# Mutating a minibinder against a SnoaL-like protein

A helical proline, with arginines to one side and hydrophobic surface to the other, marks this site on a SnoaL-like domain-containing protein from Actinomycetes. Every structure and binding verdict here comes from computation, not experiment.

Target sequence: MTDDRAQDPVATARIAAAKAYVDALVSHRSGDVSLHPDCTRVEFGIKTGRNGPHIARSLARGPQFRLIHRISGFEAEVDGHTVTTRYFVHVHPKPLGLAAPVSETFVIDEDDRIRAIVARFGVPRRLRD

Starting binder: MTKEEAIKEAIEIVKRAWDAYDNDESDETIDKLLKEFINFIYENKDAFPFTFLFFRVLAVLRQ

Co-folded model of the target and the binder:
């Protein structure tokens, strides 16, 4: 049984790297995210990020991320170099109360940089908080 | 406006936002287009079941 307590500094750093990406979906501060130059991103099986700079530009300016106003329910699990996260993205228009569940996997390299991102997200629905 | 017309218009607004992004236009231009999109969705919310919002307008972004 692997001990998943928050005292494991390697696991903590890897979770922090993934969390920084998720936080940037709302903040758009792509400089907070440690992306490997060759990082790739796949969403729903479609390559949406070719490399680190391409992904960073999308986080900073991408129309799809500017429609997100809040993240909630963040959970993360670490298995070696892989961080699996689950959360809700809350989307505009705010009065409609719509949020979509996201399942996202990050491969974190030896220098705590994100090397690969794979995301799937479900159907937005009304969500209380 | 019909449901088909509303869906078509929403798609066109999103395309303009993506064109602004692709053409490296200002953040102000991108934000203006997104505000226009958000207001349009809200004004026409009966035409946009939340499933459609996710898959047709918000989730499938590149044309």
């Amino acid at each position: 049984m692997t001990d998943d307590r928050a005292q494991d500094p390697v696991a903590t750093a890897r979770i922090a790297a993934a969390k920084a990406y998720v936080d940037a979906l709302v903040s758009h501060r792509s400089g907070d995210v440690s992306l490997h130059p060759d990082c790739t991103r796949v969403e729903f099986g479609i390559k949406t990020g070719r490399n680190g700079p391409h992904i960073a530009r999308s986080l900073a300016r991408g129309p799809q991320f500017r429609l997100i106003h809040r993240i909630s329910g963040f959970e993360a699990e670490v298995d070696g170099h892989t961080v699996t996260t689950r959360y809700f993205v809350h989307v505009h228009p705010k009065p409609l109360g719509l949020a979509a569940p996201v399942s996202e996997t990050f491969v974190i390299d030896e220098d705590d940089r994100i090397r690969a991102i794979v995301a799937r997200f479900g159907v937005p629905r009304r969500l209380r908080d | 406006m019909t449901k088909e017309e509303a869906i078509k218009e929403a798609i066109e607004i999103v395309k303009r936002a993506w064109d602004a992004y692709d053409n490296d236009e200002s953040d102000e231009t991108i934000d203006k287009l997104l505000k226009e999109f958000i207001n349009f969705i809200y004004e026409n919310k009966d035409a946009f079941p939340f499933t459609f919002l996710f898959f047709r307008v918000l989730a499938v972004l590149r044309q």

The binder has 63 residues in three helices. Helix 1 covers that proline, the target's Pro63, and the following loop meets target Arg57 and Arg61. Helix 2 runs from target Arg66 to Leu96, while helix 3 reaches target Val123. Each mutant is made from the running best binder and compared with it.

## Serine in place of Glu25, methionine in place of Ile38

The backbone of loop residue Glu25 hydrogen-bonds to target Arg61, and Ile38 in helix 2 touches target Leu67, His92 and Pro93. Computed binding goes down, and both mutations are dropped. All these contacts persist, leaving the decline unexplained.

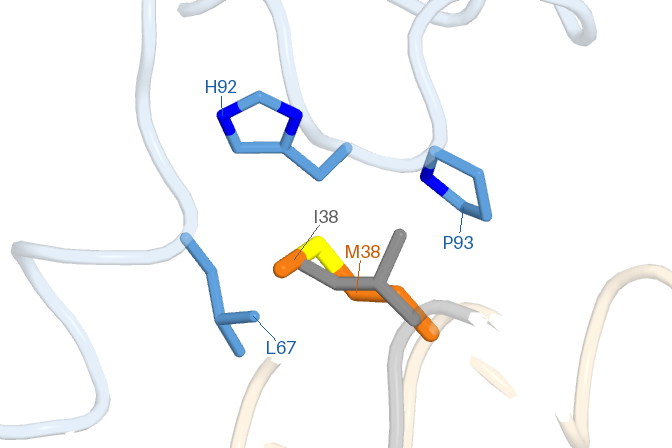
Methionine (orange) in place of Ile38 (gray), with target Leu67, His92 and Pro93 (blue). In every panel, a dashed line is a polar contact in that particular model; only those that persist from model to model count as bonds in the text.

## Leucine in place of Asp31, isoleucine in place of Phe55

Asp31 in helix 2 forms a salt bridge with target Arg66; Phe55 in helix 3 has no steady partner. The pair is predicted to impair binding severely and is discarded. The mutant cannot be placed reliably. Losing the charge pair may be responsible, but neither mutation is tested alone.

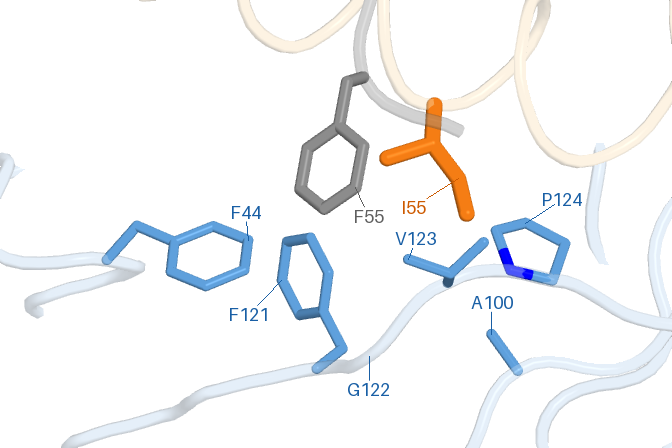
Isoleucine in place of Phe55, overlaid on the earlier pose near target Phe121 and Val123.

## Tyrosine in place of Lys45

Lys45, in the loop after helix 2, lies against target Leu96. The mutation is computed to be unfavorable, so lysine stays. Tyrosine touches the same leucine, and the contacts offer no explanation.

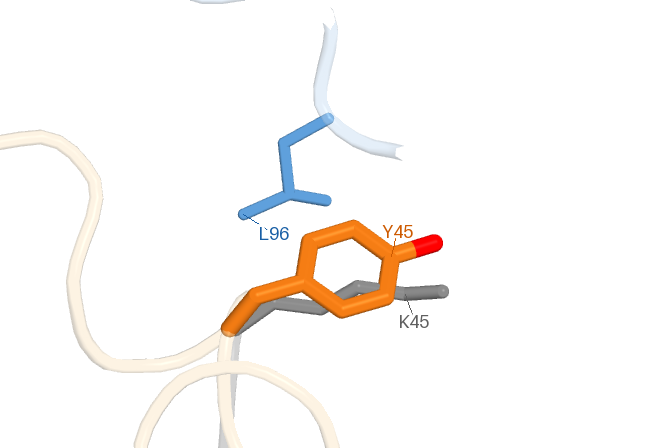
Tyrosine in place of Lys45, beside target Leu96.

## Isoleucine in place of Phe50

Phe50 in helix 3 rests on target Val123. Computed binding goes up, making this mutant the running best. Ile50 instead meets target Leu98, Pro124 and Arg125, and binder Leu53 also reaches Leu98. The smaller side chain probably lets the helix settle against this largely nonpolar patch.

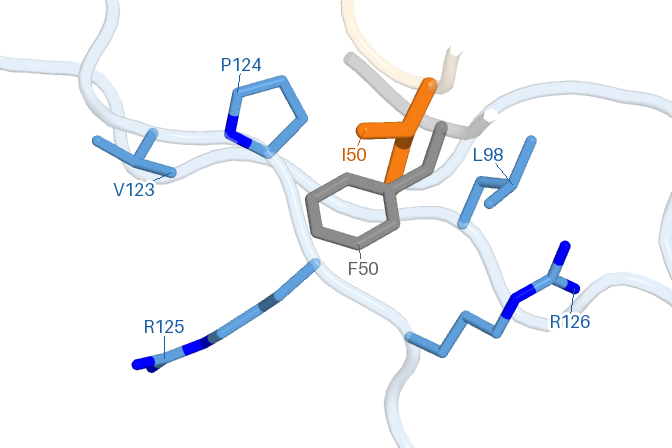
Isoleucine in place of Phe50, with target Leu98, Val123, Pro124 and Arg125.

## Arginine in place of Tyr21

Tyr21 in helix 1 lies across target Arg57, Ser58, Arg61, Gly62 and Pro63, hydrogen-bonding to the first two. Arginine is computed to be strongly unfavorable and is not kept. No dependable pose emerges, plausibly because the target's arginines repel another positive charge.

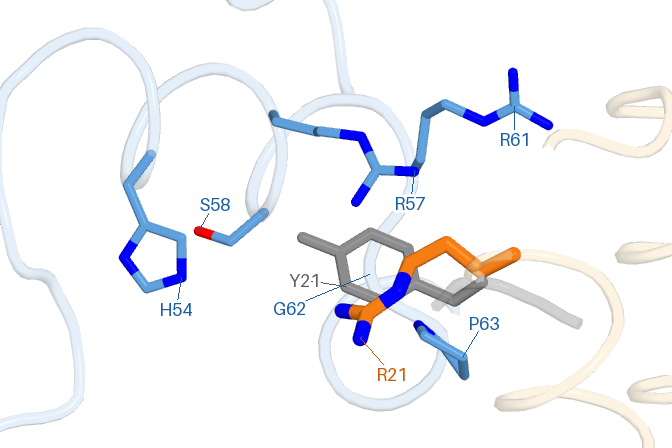
Arginine in place of Tyr21, near target Arg57, Arg61 and Pro63.

## Phenylalanine in place of Leu61, leucine in place of Arg62

Neither original residue, at the end of helix 3, touches the target steadily. The pair is predicted to improve binding and is carried forward. The pose shifts: binder Phe61 meets target Pro63, Gln64 and Leu67, binder Leu62 meets target Ile46, and binder Phe54 and Phe55 reach target Val123. Broader hydrophobic burial is the likely benefit, though each mutation's share is unknown.

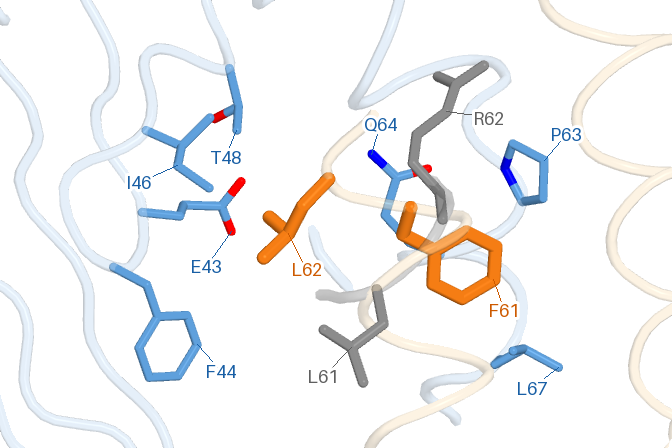
Phenylalanine and leucine in place of Leu61 and Arg62, with the old binder overlaid on the new pose, near target Ile46, Pro63, Gln64 and Leu67.

## Valine in place of Ile41, arginine in place of Lys45

Ile41 in helix 2 touches target Pro93, and Lys45 touches target Leu96. Computed binding holds about level, so the running best stands. Both replacements keep their partners, consistent with their similar chemistry.

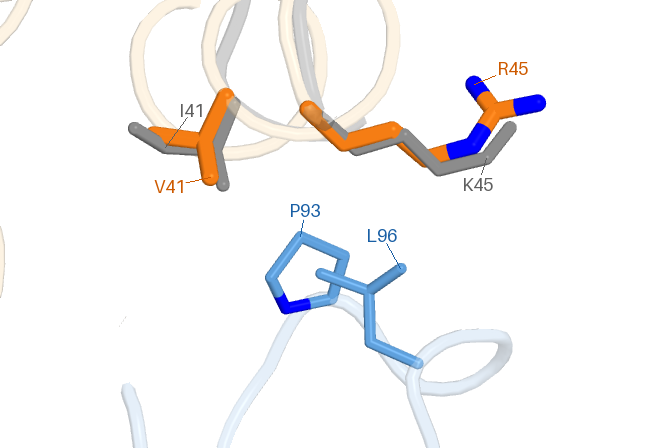
Valine and arginine in place of Ile41 and Lys45, with target Pro93 and Leu96.

## Leucine in place of Asp27, isoleucine in place of Leu58

Asp27 in helix 2 forms a salt bridge with target Arg61; Leu58 in helix 3 contacts target Phe44 and Phe121. The combination is computed to be favorable and becomes the running best. Leu27 lies against target Arg61 and Arg66, perhaps using the nonpolar stems of their side chains. Ile58 meets target Phe121 and Val123, while binder Phe54 trades target Phe121 and Gly122 for Val91 and Leu98. Either mutation could supply the gain.

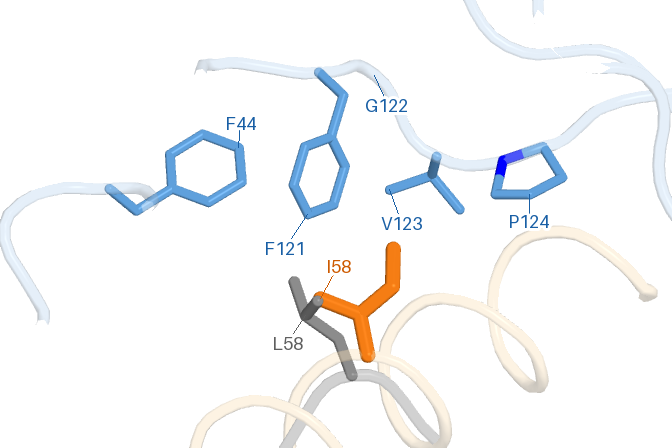
Isoleucine in place of Leu58, with target Phe44, Phe121 and Val123.

## Tryptophan in place of Tyr21

Tyr21 still spans the target from Arg57 to Pro63, with a backbone hydrogen bond to Arg57. Computed binding drops sharply, and tyrosine stays. Tryptophan loses Arg57 altogether, and binder Leu62 leaves target Ile46. In this mutant, the larger ring may unsettle the fit.

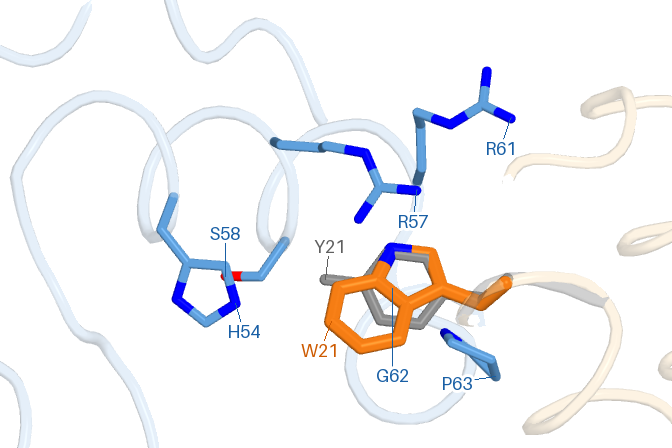
Tryptophan in place of Tyr21, with target Arg57, Ser58, Arg61 and Pro63.

## Serine in place of Ile38, valine in place of Ile41

Both isoleucines touch target Pro93, and Ile38 also reaches target Leu67 and His92. Predicted binding is essentially unchanged, and neither mutation is adopted. Ser38 only grazes His92 and Pro93, while Val41 keeps its contact. New packing by binder Ala17 and Leu34, against target Pro63 and Arg66 respectively, may compensate.

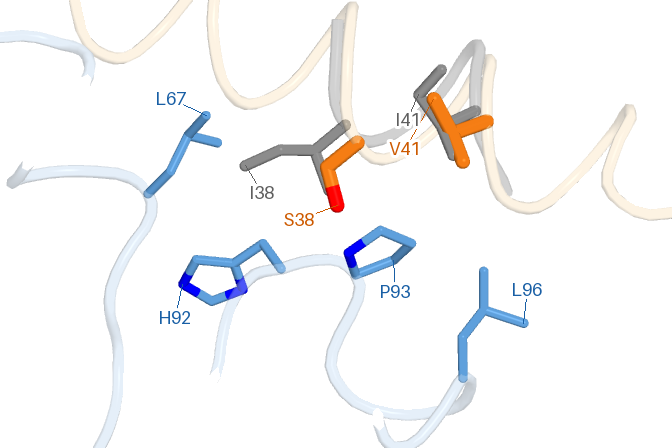
Serine and valine in place of Ile38 and Ile41, near target Leu67, His92 and Pro93.

## Glutamate in place of Phe55

Phe55 now sits against target Val123. The mutation is predicted to impair binding and is dropped. Glutamate finds no steady partner, and binder Ile58 and Phe61 lose contacts as the start of helix 3 gains others. A carboxylate is probably a poor cover for valine's hydrophobic surface.

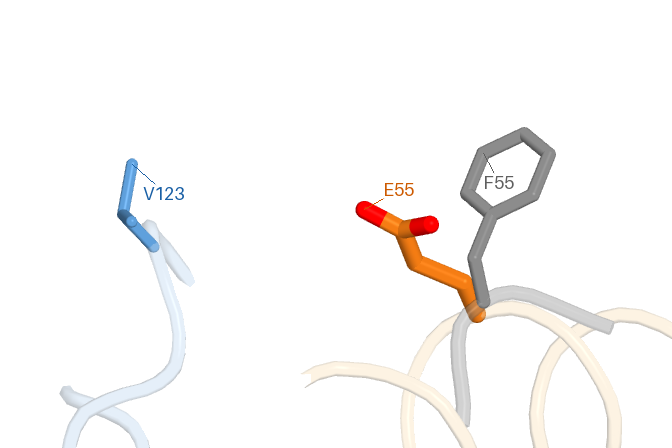
Glutamate in place of Phe55, near target Val123.

## Tryptophan in place of Tyr21, serine in place of Ile38

Tyr21 covers the target's Arg57-to-Pro63 stretch, and Ile38 touches target Leu67, His92 and Pro93. The pair is computed to be roughly neutral, leaving the running best in place. Ser38 makes only glancing contact. Trp21 lacks the backbone hydrogen bond but this time stays against Arg57. Trimming position 38 may give the binder freedom to accommodate the larger ring.

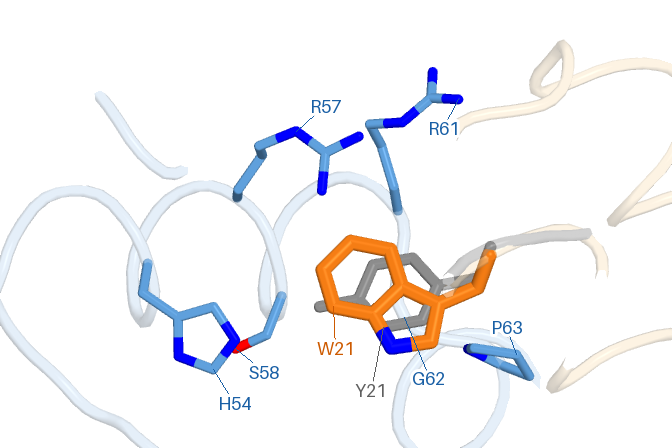
Tryptophan in place of Tyr21, beside target Arg57, Arg61 and Pro63.

## Tyrosine in place of Phe54

Phe54 in helix 3 nestles among target Val91, Leu98 and Pro124. Computed binding hardly moves, and phenylalanine stays. Tyrosine keeps those contacts and adds a hydrogen bond to the backbone of target His92, which may merely repay the cost of stripping water from its hydroxyl.

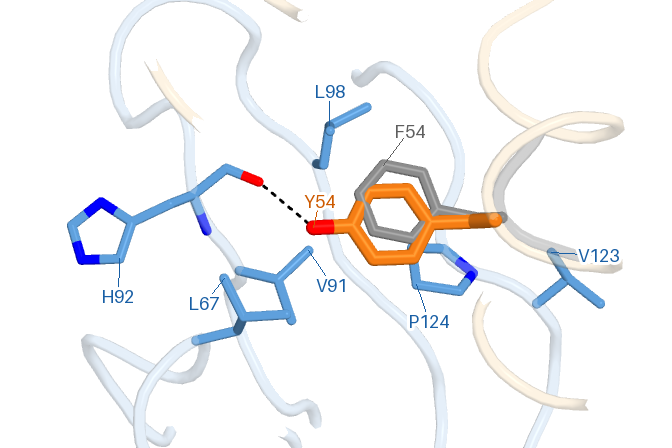
Tyrosine in place of Phe54, with target Val91, His92, Leu98 and Pro124.

## Arginine in place of Phe37, isoleucine in place of Phe54

Phe37 in helix 2 touches target Leu67, and Phe54 contacts target Val91, Leu98 and Pro124. Together the mutations are predicted to impair binding greatly, and both are discarded. The model gives no trustworthy placement. A charge beside leucine, the loss of either ring, or both could be the cause.

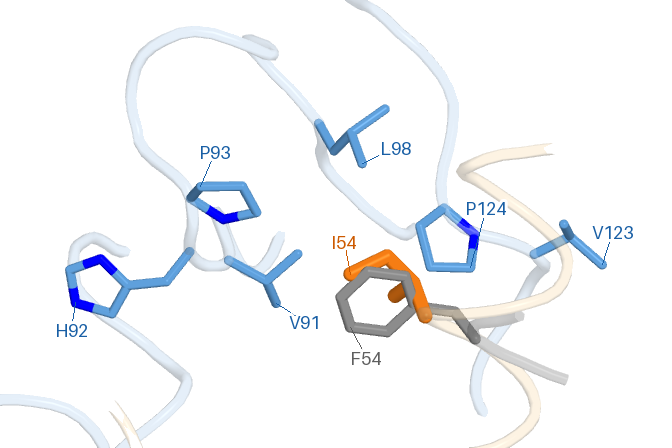
Isoleucine in place of Phe54, near target Val91, Leu98 and Pro124.

## Leucine in place of Phe54

Here only the ring against target Val91, Leu98 and Pro124 is replaced. Computed binding goes down steeply, so Phe54 remains. Leucine merely brushes those residues, and binder Ile50 loses Leu98. Since tyrosine is tolerated, this patch seems to need an aromatic ring's reach and shape, beyond simple hydrophobicity.

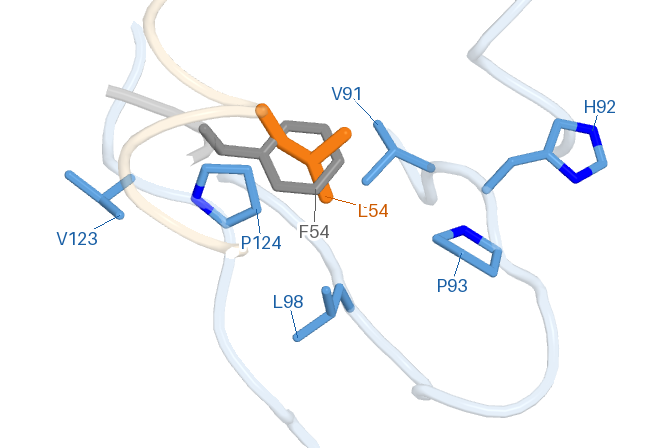
Leucine in place of Phe54, with target Val91, His92, Leu98 and Pro124.

## Aspartate in place of Glu36, valine in place of Ile41

In helix 2, Glu36 has no steady target partner, and Ile41 touches target Pro93. Little change in binding is predicted, and the pair is not retained. Asp36 stays off the interface and Val41 still reaches Pro93, again suggesting that isoleucine's extra carbon is dispensable.

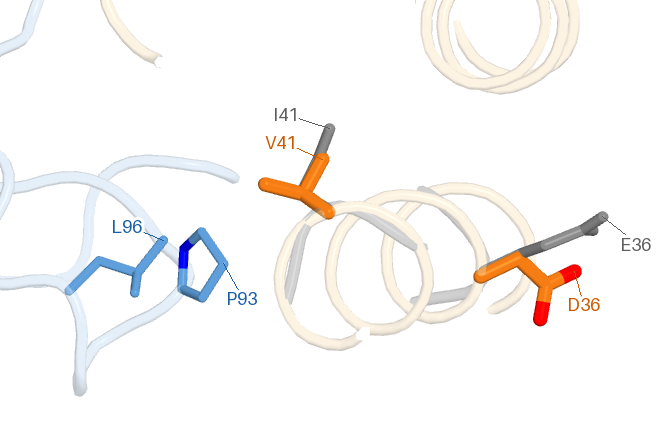
Aspartate and valine in place of Glu36 and Ile41, with target Pro93 and Leu96.

## Glycine in place of Asp24

Loop residue Asp24 forms salt bridges with target Arg57 and Arg61. Glycine is computed to be highly unfavorable and is rejected. It scarcely reaches either arginine, and binder Phe54 and Phe55 lose packing farther away. The carboxylate probably anchors the whole pose, although added loop flexibility could also matter.

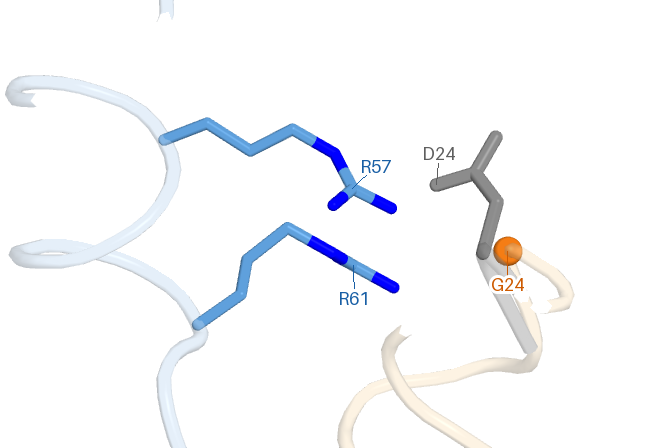
Glycine in place of Asp24, near target Arg57 and Arg61.

## Leucine in place of Trp18, valine in place of Phe37

Trp18 in helix 1 covers target Pro63 and Gln64, and Phe37 meets target Leu67. Computed binding falls far below that of the running best, which is retained. The mutant's pose is uncertain. Shrinking both rings may leave this surface underpacked, but their effects cannot be separated.

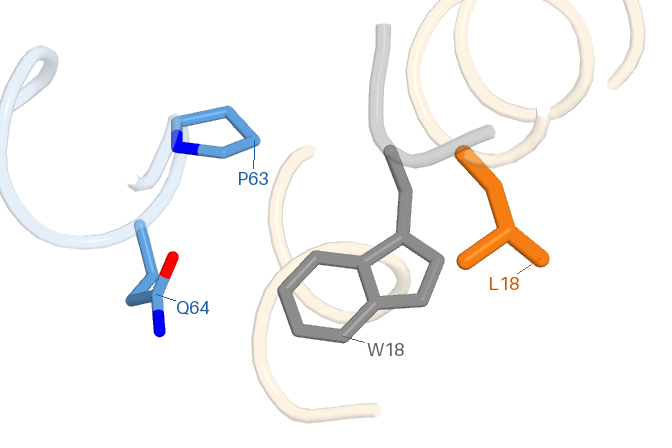
Leucine in place of Trp18, overlaid on the earlier pose beside target Pro63 and Gln64.

## The final design and what the target favors

The overall best carries Leu27, Ile50, Ile58, Phe61 and Leu62. It is predicted to bind far better than the starting design, through a confidently modelled interface.

Final sequence: MTKEEAIKEAIEIVKRAWDAYDNDESLETIDKLLKEFINFIYENKDAFPITFLFFRVIAVFLQ

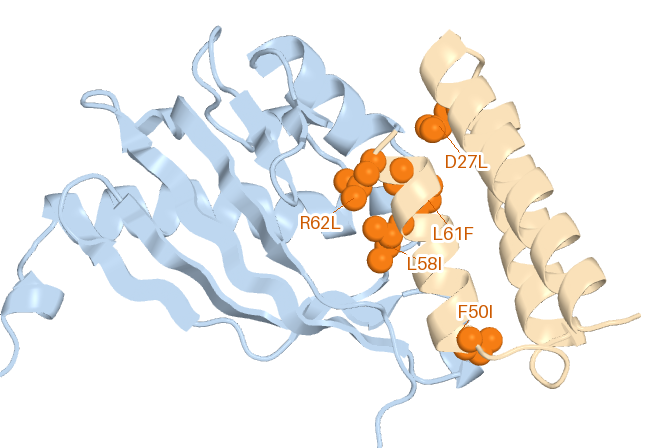
The final complex, with the target pale blue, the binder pale orange and the mutated side chains as orange spheres.

At target Arg57 and Arg61, the predictions favor aspartate at binder position 24 and tyrosine at 21. Binder Asp31, facing target Arg66, is worth keeping, as are binder Trp18 and Phe37 over target Pro63 and Leu67, though that evidence comes from paired mutations. Not every neighbor of an arginine needs to be acidic, as binder Leu27 suggests.

Along helix 3, the predictions favor hydrophobic coverage: isoleucine at 50, an aromatic ring at 54, phenylalanine at 55, Phe61 together with Leu62, and Ile58 in combination with helix 2's Leu27. Binder positions 38 and 41 tolerate smaller side chains.

The predictions argue against arginine at binder position 21, glycine at 24, tyrosine at 45, leucine at 54 and glutamate at 55. Tryptophan at 21 is tolerated only alongside Ser38, and even then brings no computed gain.